Side-chain swaps in a nanobody against an ESAT-6-like protein

The target is an ESAT-6-like protein from Bacillota, or possibly one domain of it: MSVKINVDPARLEASASHIEQMYMNYEREYRRLFQDVQTMGNNWQGKDNQAFVQQINGFAKDFASMRNLMKEYAEFLKASARAYRNTQNERAQQARHLIN

The starting nanobody, numbered sequentially rather than by an antibody scheme: QVQLQESGGGLVQAGGSLRLSCTTSGFTSSIQIYSWFRQAPGEEREFVGAIDVVLGITYYADSVKGRFTISRDNAKNTFYLQMNSLKTEDTAVYYCAAAPRFILGVRRPEEYDYWGQGTQVTVSS

A model of the two together, with the target as the first chain:
Amino acid sequence: MSVKINVDPARLEASASHIEQMYMNYEREYRRLFQDVQTMGNNWQGKDNQAFVQQINGFAKDFASMRNLMKEYAEFLKASARAYRNTQNERAQQARHLIN
Amino acid sequence: QVQLQESGGGLVQAGGSLRLSCTTSGFTSSIQIYSWFRQAPGEEREFVGAIDVVLGITYYADSVKGRFTISRDNAKNTFYLQMNSLKTEDTAVYYCAAAPRFILGVRRPEEYDYWGQGTQVTVSS
């Protein structure tokens, strides 16, 4: 089975750009969330906030991990697009050398 | 054990700019929150801003928002406070502080474990 149409570098680049926009929006929203969380926390006194702090810390780690995963996937798609473009350019240069 | 050292303080005219540095040493990979506080004579320490290096979020006091920027150079173990459009009311001793965990209430000085010795910033009219 030969190469499929879904190895088109332009489609990989478009998908990477879409994922980048998604995680930038995701980051913006959880930054706004944590601004609100800190507003509440700045006025919260005493030890009875410890269970809440543990829950929020868990969510913070989950948000950071998800952002990192989306970023890594976008970078993977961009690297793949560059690799496929380099291969296409090499084949085009080889074809020009065969044409006399 | 984390140690913090502020530098970059000095005398500057109103409207000017100054960049403070906080150099960290020790178990710095464990630090999650870095912050800047300031204290004018006869006043309590006032929150200036903080950075959560795990979440990548910065927080600023309303009095400095838009004029001050916190940034980080992980390779140099250094955090910065870029202060622009300085006013005479920004005159204070500026302190760097850090905590090795998530903090609920980053504006509260009692949440921070490690403190520098302070650097004087004086803004003349």

Every binding outcome here is computed from a predicted structure, and nothing is measured.

The first variant swaps the nanobody's threonine 58 to arginine, in CDR2, and ranks about level with the start. Thr58 makes a backbone hydrogen bond to the target's Gln35, whereas Arg58 only grazes it. Neighboring binder residues gain some contacts and lose others, which may even out. Threonine stays.

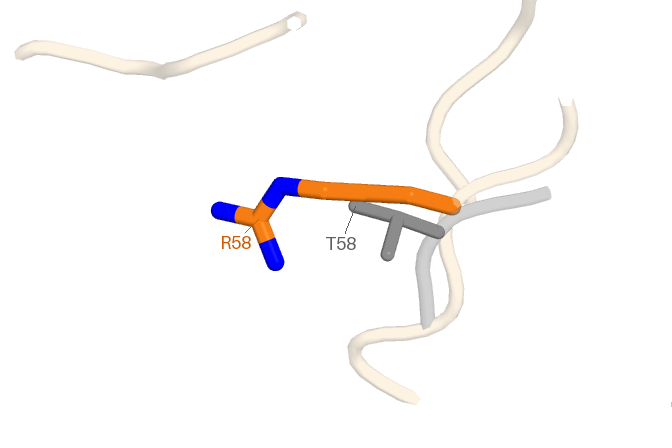
Threonine 58 to arginine, with the old side chain gray and the new one orange; target residues, blue in other close-ups, are too distant to be drawn. The close-ups each come from a single predicted structure, whose polar contacts are dashed; the discussion ignores those that don't recur across predictions.

Swapping glycine 105 to leucine and arginine 108 to proline, both in CDR3, is predicted to impair binding. Gly105 makes a backbone hydrogen bond to the target's Gln38, while Arg108 rests on target Asn42 and bonds to the backbone of target Trp44. The variant has no reliable pose, and the two swaps' effects cannot be separated. Neither is kept.

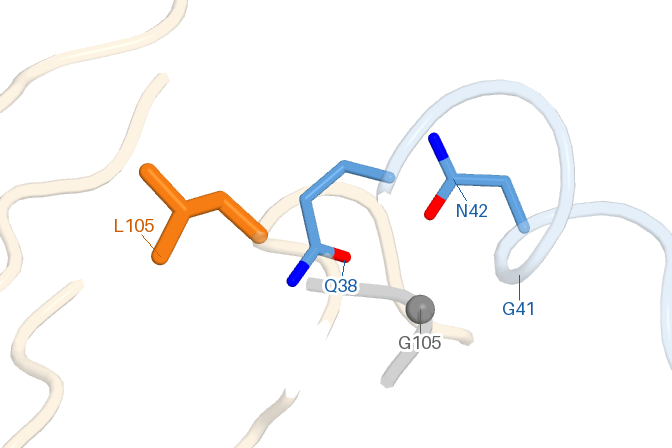
Glycine 105 to leucine, overlaid on the earlier pose beside target Gln38, Gly41 and Asn42.

With isoleucine 103 to tyrosine, in CDR3, the design ranks lower. Ile103 also makes a backbone hydrogen bond to the target's Gln38. A bulky ring might disturb this stretch of loop, but the modelled placement is too uncertain to tell. Isoleucine stays.

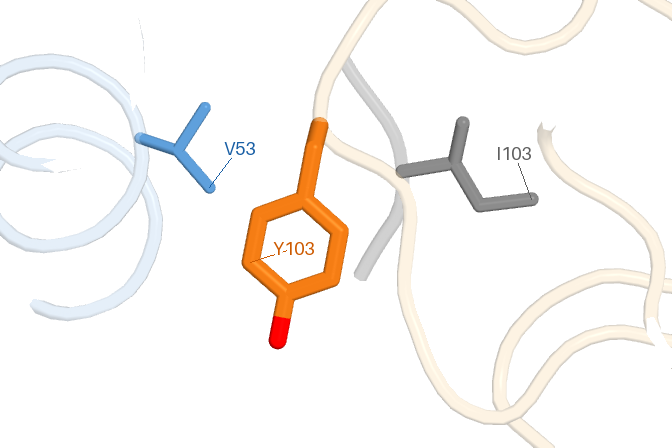
Isoleucine 103 to tyrosine, overlaid on the earlier pose beside target Val53.

Changing glycine 56 to glutamate, in CDR2, is predicted to improve binding. Glycine hardly reaches the target's Arg31; Glu56 makes a backbone hydrogen bond to it and a salt bridge with target Arg67. These gains appear to outweigh the nearby negative charge of target Glu27. This becomes the best design so far.

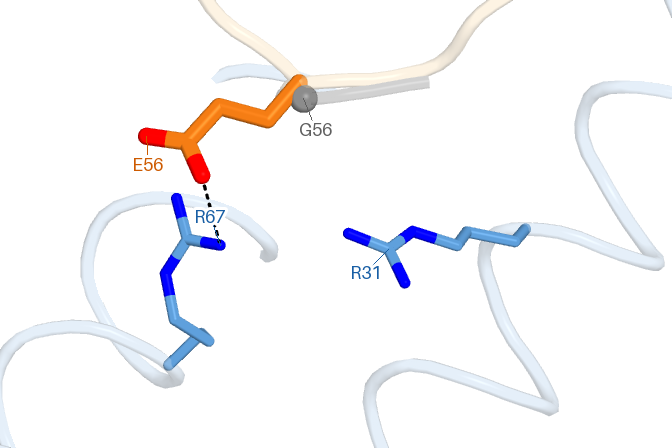
Glycine 56 to glutamate, with target Arg31 and Arg67.

A variant combining tyrosine 59 to arginine with glycine 105 to arginine ranks far lower and is dropped. Tyr59, in CDR2, lies against the target's Gln35 and Gln38, and Gly105 bonds to that same Gln38. Two long, positive side chains may crowd this part of the helix, though no trustworthy pose shows what either does.

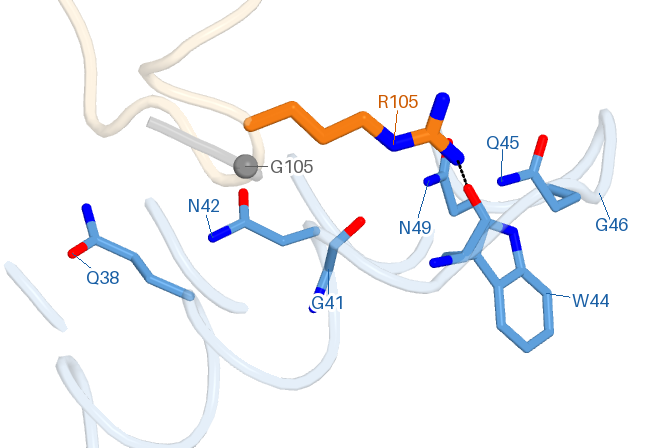
Glycine 105 to arginine, with target residues including Gln38, Gly41, Asn42 and Trp44.

Together, glutamine 32 to arginine in CDR1 and arginine 107 to lysine in CDR3 rank higher. Arg32 forms a hydrogen bond with the target's Asn57, which glutamine only brushes. Lys107 keeps arginine's backbone hydrogen bond and packing with target Asn42. Elsewhere, binder Phe102 gains contact with target Val53, and binder Leu104 leaves target Trp44. The new hydrogen bond is a plausible contributor, but neither swap is tested alone. Both are carried forward.

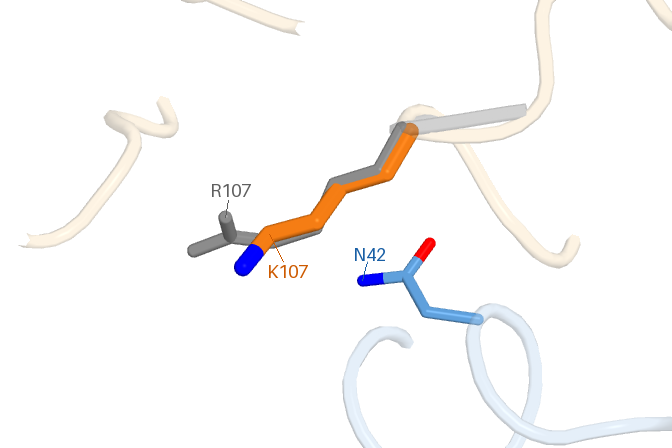
Arginine 107 to lysine, with target Asn42.

On its own, glycine 105 to phenylalanine is predicted to impair binding severely. The ring settles against the target's Val37, Met40 and Gly41, but the backbone hydrogen bonds from binder positions 103 and 105 to target Gln38 disappear, as does the bond from binder Arg32 to target Asn57. Binder Leu104 picks up a bond to Gln38, yet the new contacts seem not to repay the disturbance. Glycine stays.

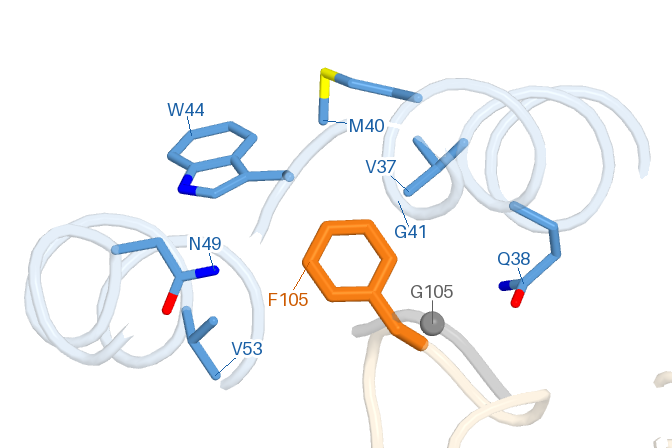
Glycine 105 to phenylalanine, with target residues including Val37, Gln38, Met40 and Gly41.

The design ranks lower when leucine 55 to serine is paired with glutamate 56 to serine. Leu55 nestles against the target's Tyr30, Phe34 and Ala60, with a backbone hydrogen bond to Tyr30, while Ser55 merely skims target Ala64. Ser56 keeps the backbone bond to target Arg31 but has no charge. Lost hydrophobic packing is a likely cost, although either swap could contribute. Both are discarded.

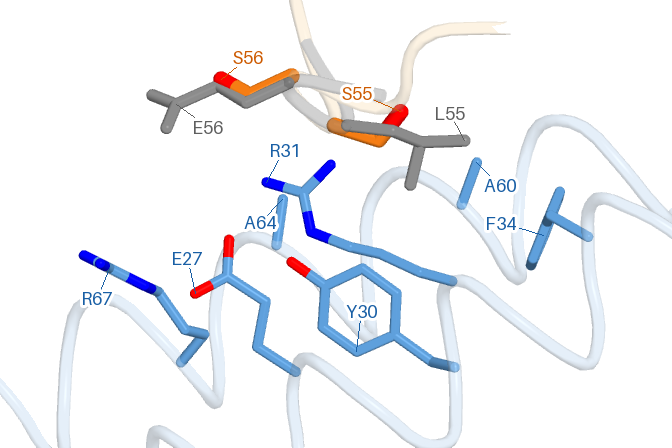
Leucine 55 to serine and glutamate 56 to serine, with target residues including Tyr30, Arg31, Phe34 and Ala60.

Pairing phenylalanine 102 to valine with glycine 105 to lysine ranks far lower, and neither is kept. The binder's Phe102 spans target Phe34, Val53, Ile56 and Asn57. Valine would probably cover less of that patch, and lysine adds bulk and charge where there was no side chain. Without a dependable pose, both explanations remain guesses.

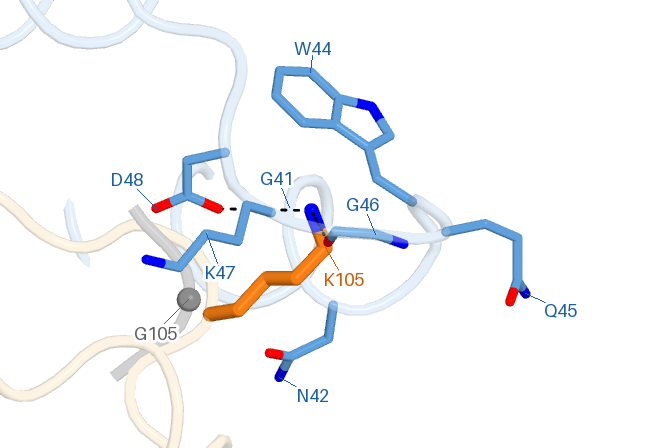
Glycine 105 to lysine, with target residues including Gly41, Asn42, Trp44 and Asp48.

The swap of leucine 104 to serine, in CDR3, is predicted to impair binding. Leu104 sits among the target's Val37, Met40, Gly41, Phe52 and Val53, a largely hydrophobic group. Serine still packs against Val53 and adds a backbone-to-backbone hydrogen bond with Gly41, but it is probably too small and polar to fill the site. Leucine stays.

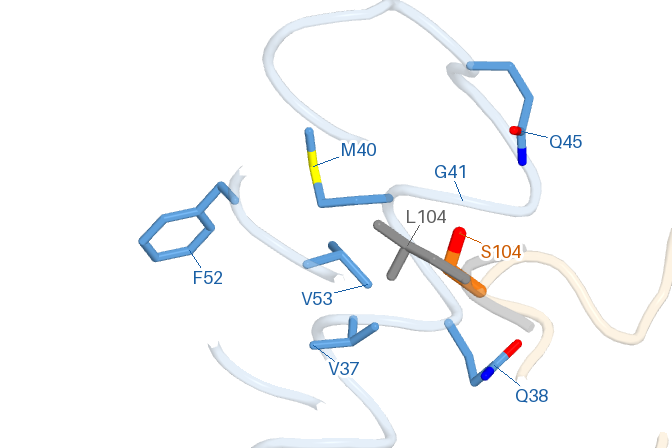
Leucine 104 to serine, with target residues including Val37, Met40, Gly41, Phe52 and Val53.

Changing phenylalanine 102 to glycine gives a variant that ranks lower. The ring's broad contact shrinks to a light touch on the target's Gln54 and Asn57, and binder Ile57, over in CDR2, loses its packing against target Tyr30 and Phe34. This suggests that the ring both covers hydrophobic surface and helps seat the neighboring loop. Phenylalanine is retained.

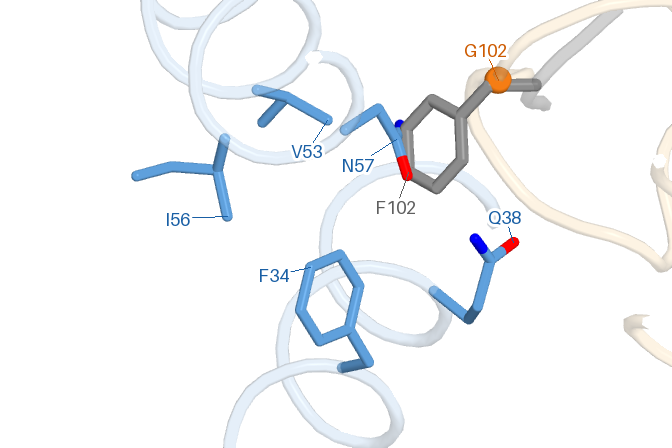
Phenylalanine 102 to glycine, with target Phe34, Gln38, Val53, Ile56 and Asn57.

Arginine 32 to histidine, combined with lysine 107 to arginine, is predicted to impair binding. The shorter His32 loses the hydrogen bond to the target's Asn57, and binder Phe102 slips off target Val53. Position 107 holds target Asn42 in the same way with either side chain. The contacts hint that reach at position 32 matters, but again the two positions change together. Arg32 and Lys107 stay.

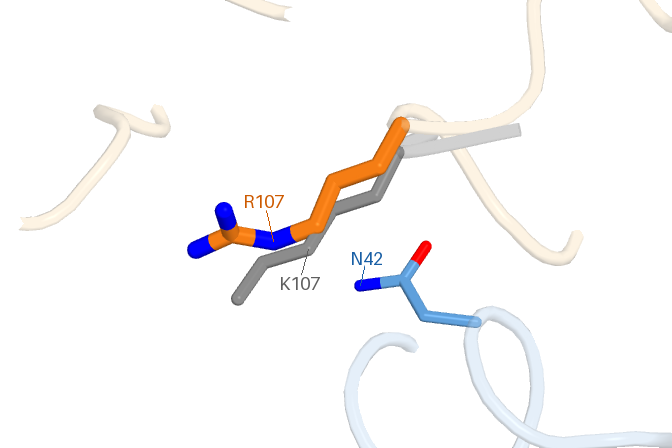
Lysine 107 to arginine, with target Asn42.

With valine 54 to leucine, in CDR2, the design ranks higher. Valine scarcely meets the target's Ala64, whereas leucine packs against both Ala64 and target Lys61. Binder Leu104 also gains contact with target Ile56. The extra carbon probably lets the side chain reach nonpolar surface, which a lysine's long stem can offer. This is now the best design so far.

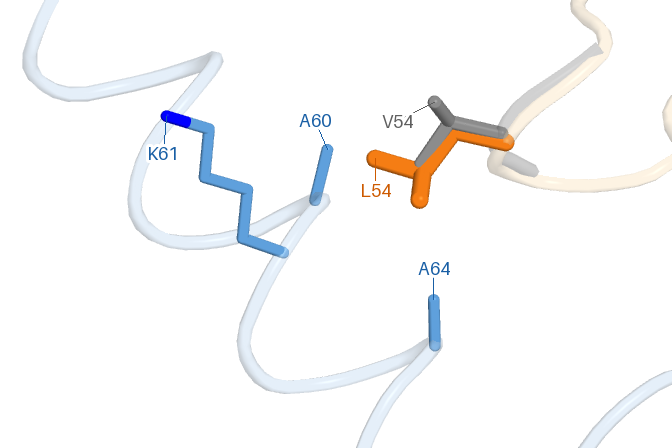
Valine 54 to leucine, with target Ala60, Lys61 and Ala64.

Swapping phenylalanine 102 to tyrosine leaves predicted binding essentially unchanged. Tyr102 still lies on the target's Ile56 and Asn57 and adds a hydrogen bond to target Gln38, but gives up packing with target Phe34 and Val53. The polar gain and hydrophobic loss appear to cancel, and Phe102 stays.

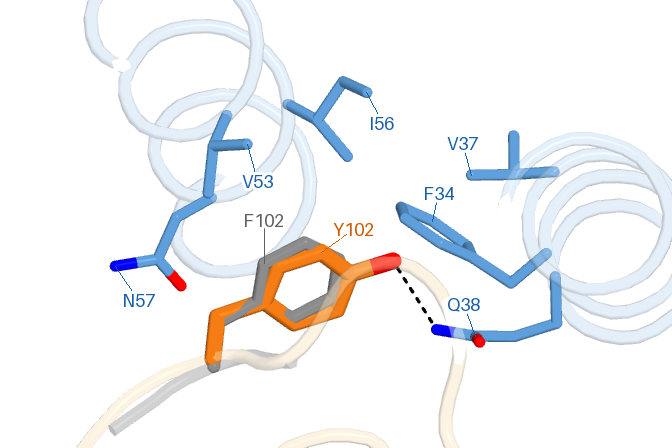
Phenylalanine 102 to tyrosine, with target residues including Phe34, Gln38, Ile56 and Asn57.

A variant with glycine 105 to glutamate ranks lower and is set aside. Glu105 trades the backbone hydrogen bond to the target's Gln38 for glancing contacts with Gln38, Gly41 and Trp44. Binder Leu104 gains a bond to Gln38 but loses target Met40 and Ile56, and binder Val106 loses its backbone bond to target Asn42. As with phenylalanine, a side chain here seems to unsettle the surrounding loop.

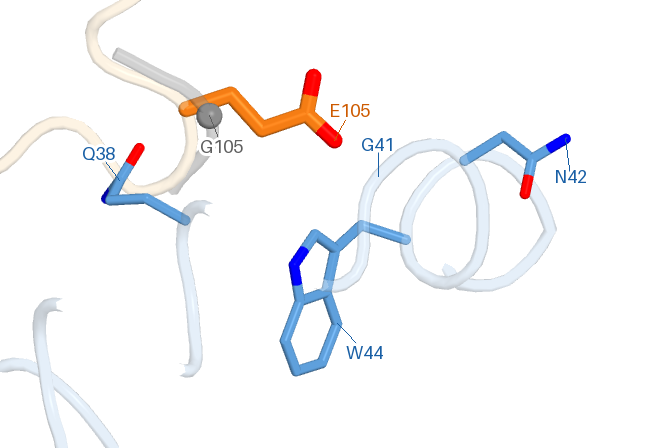
Glycine 105 to glutamate, with target Gln38, Gly41, Asn42 and Trp44.

Changing leucine 54 to lysine is predicted to impair binding greatly. Lys54 still packs against the target's Lys61 and Ala64 and even adds a backbone hydrogen bond to target Arg67, while binder Leu104 loses target Ile56. These contacts do not explain so large a drop, though repulsion from the positive Lys61 and Arg67 is a reasonable guess. Leucine stays.

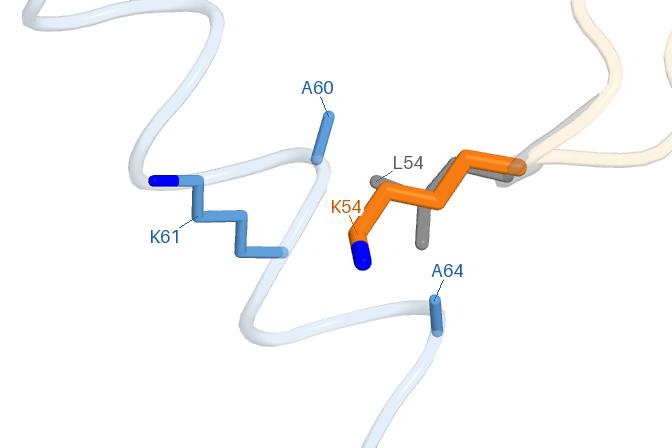
Leucine 54 to lysine, with target Ala60, Lys61 and Ala64.

The best design overall carries glutamine 32 to arginine, valine 54 to leucine, glycine 56 to glutamate and arginine 107 to lysine. It ranks far higher than the start, and its interface is predicted with confidence.

Its sequence is: QVQLQESGGGLVQAGGSLRLSCTTSGFTSSIRIYSWFRQAPGEEREFVGAIDVLLEITYYADSVKGRFTISRDNAKNTFYLQMNSLKTEDTAVYYCAAAPRFILGVKRPEEYDYWGQGTQVTVSS

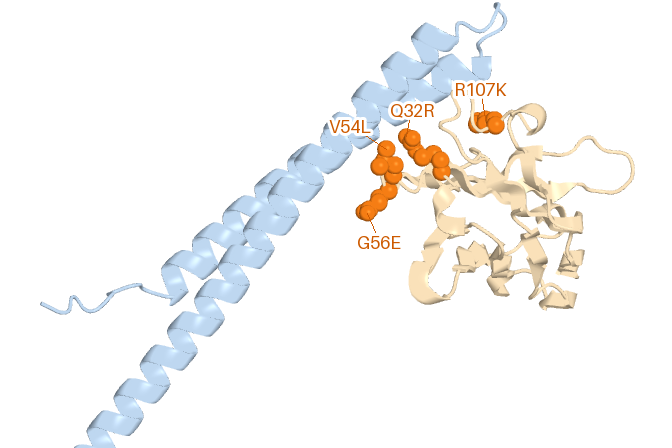
The whole final complex, with the target pale blue, the binder pale orange and the side chains that differ from the start as orange spheres.

Against this target, the predictions favor hydrophobic side chains laid across the helices, alongside a CDR3 backbone that hydrogen-bonds to target Gln38 and Asn42. In CDR3, that means an aromatic ring at position 102, either phenylalanine or tyrosine, isoleucine rather than tyrosine at 103, leucine at 104 and glycine at 105. In CDR2, Leu54 reaches target Lys61 and Ala64, while the binder's Leu55 and Ile57 cover target Tyr30 and Phe34, and its Tyr59 rests on target Gln35 and Gln38.

Among the binder's polar residues, the predictions prefer glutamate to glycine at 56, where the backbone bond to target Arg31 persists in the final model although the salt bridge does not. They also favor Arg32, bonded to target Asn57, with Lys107, a preference established only for the pair. They argue against shrinking the hydrophobic anchors, placing a positive charge at 54, or replacing Gly105: every variant with a side chain there ranks lower, whether that side chain is hydrophobic, positive or negative.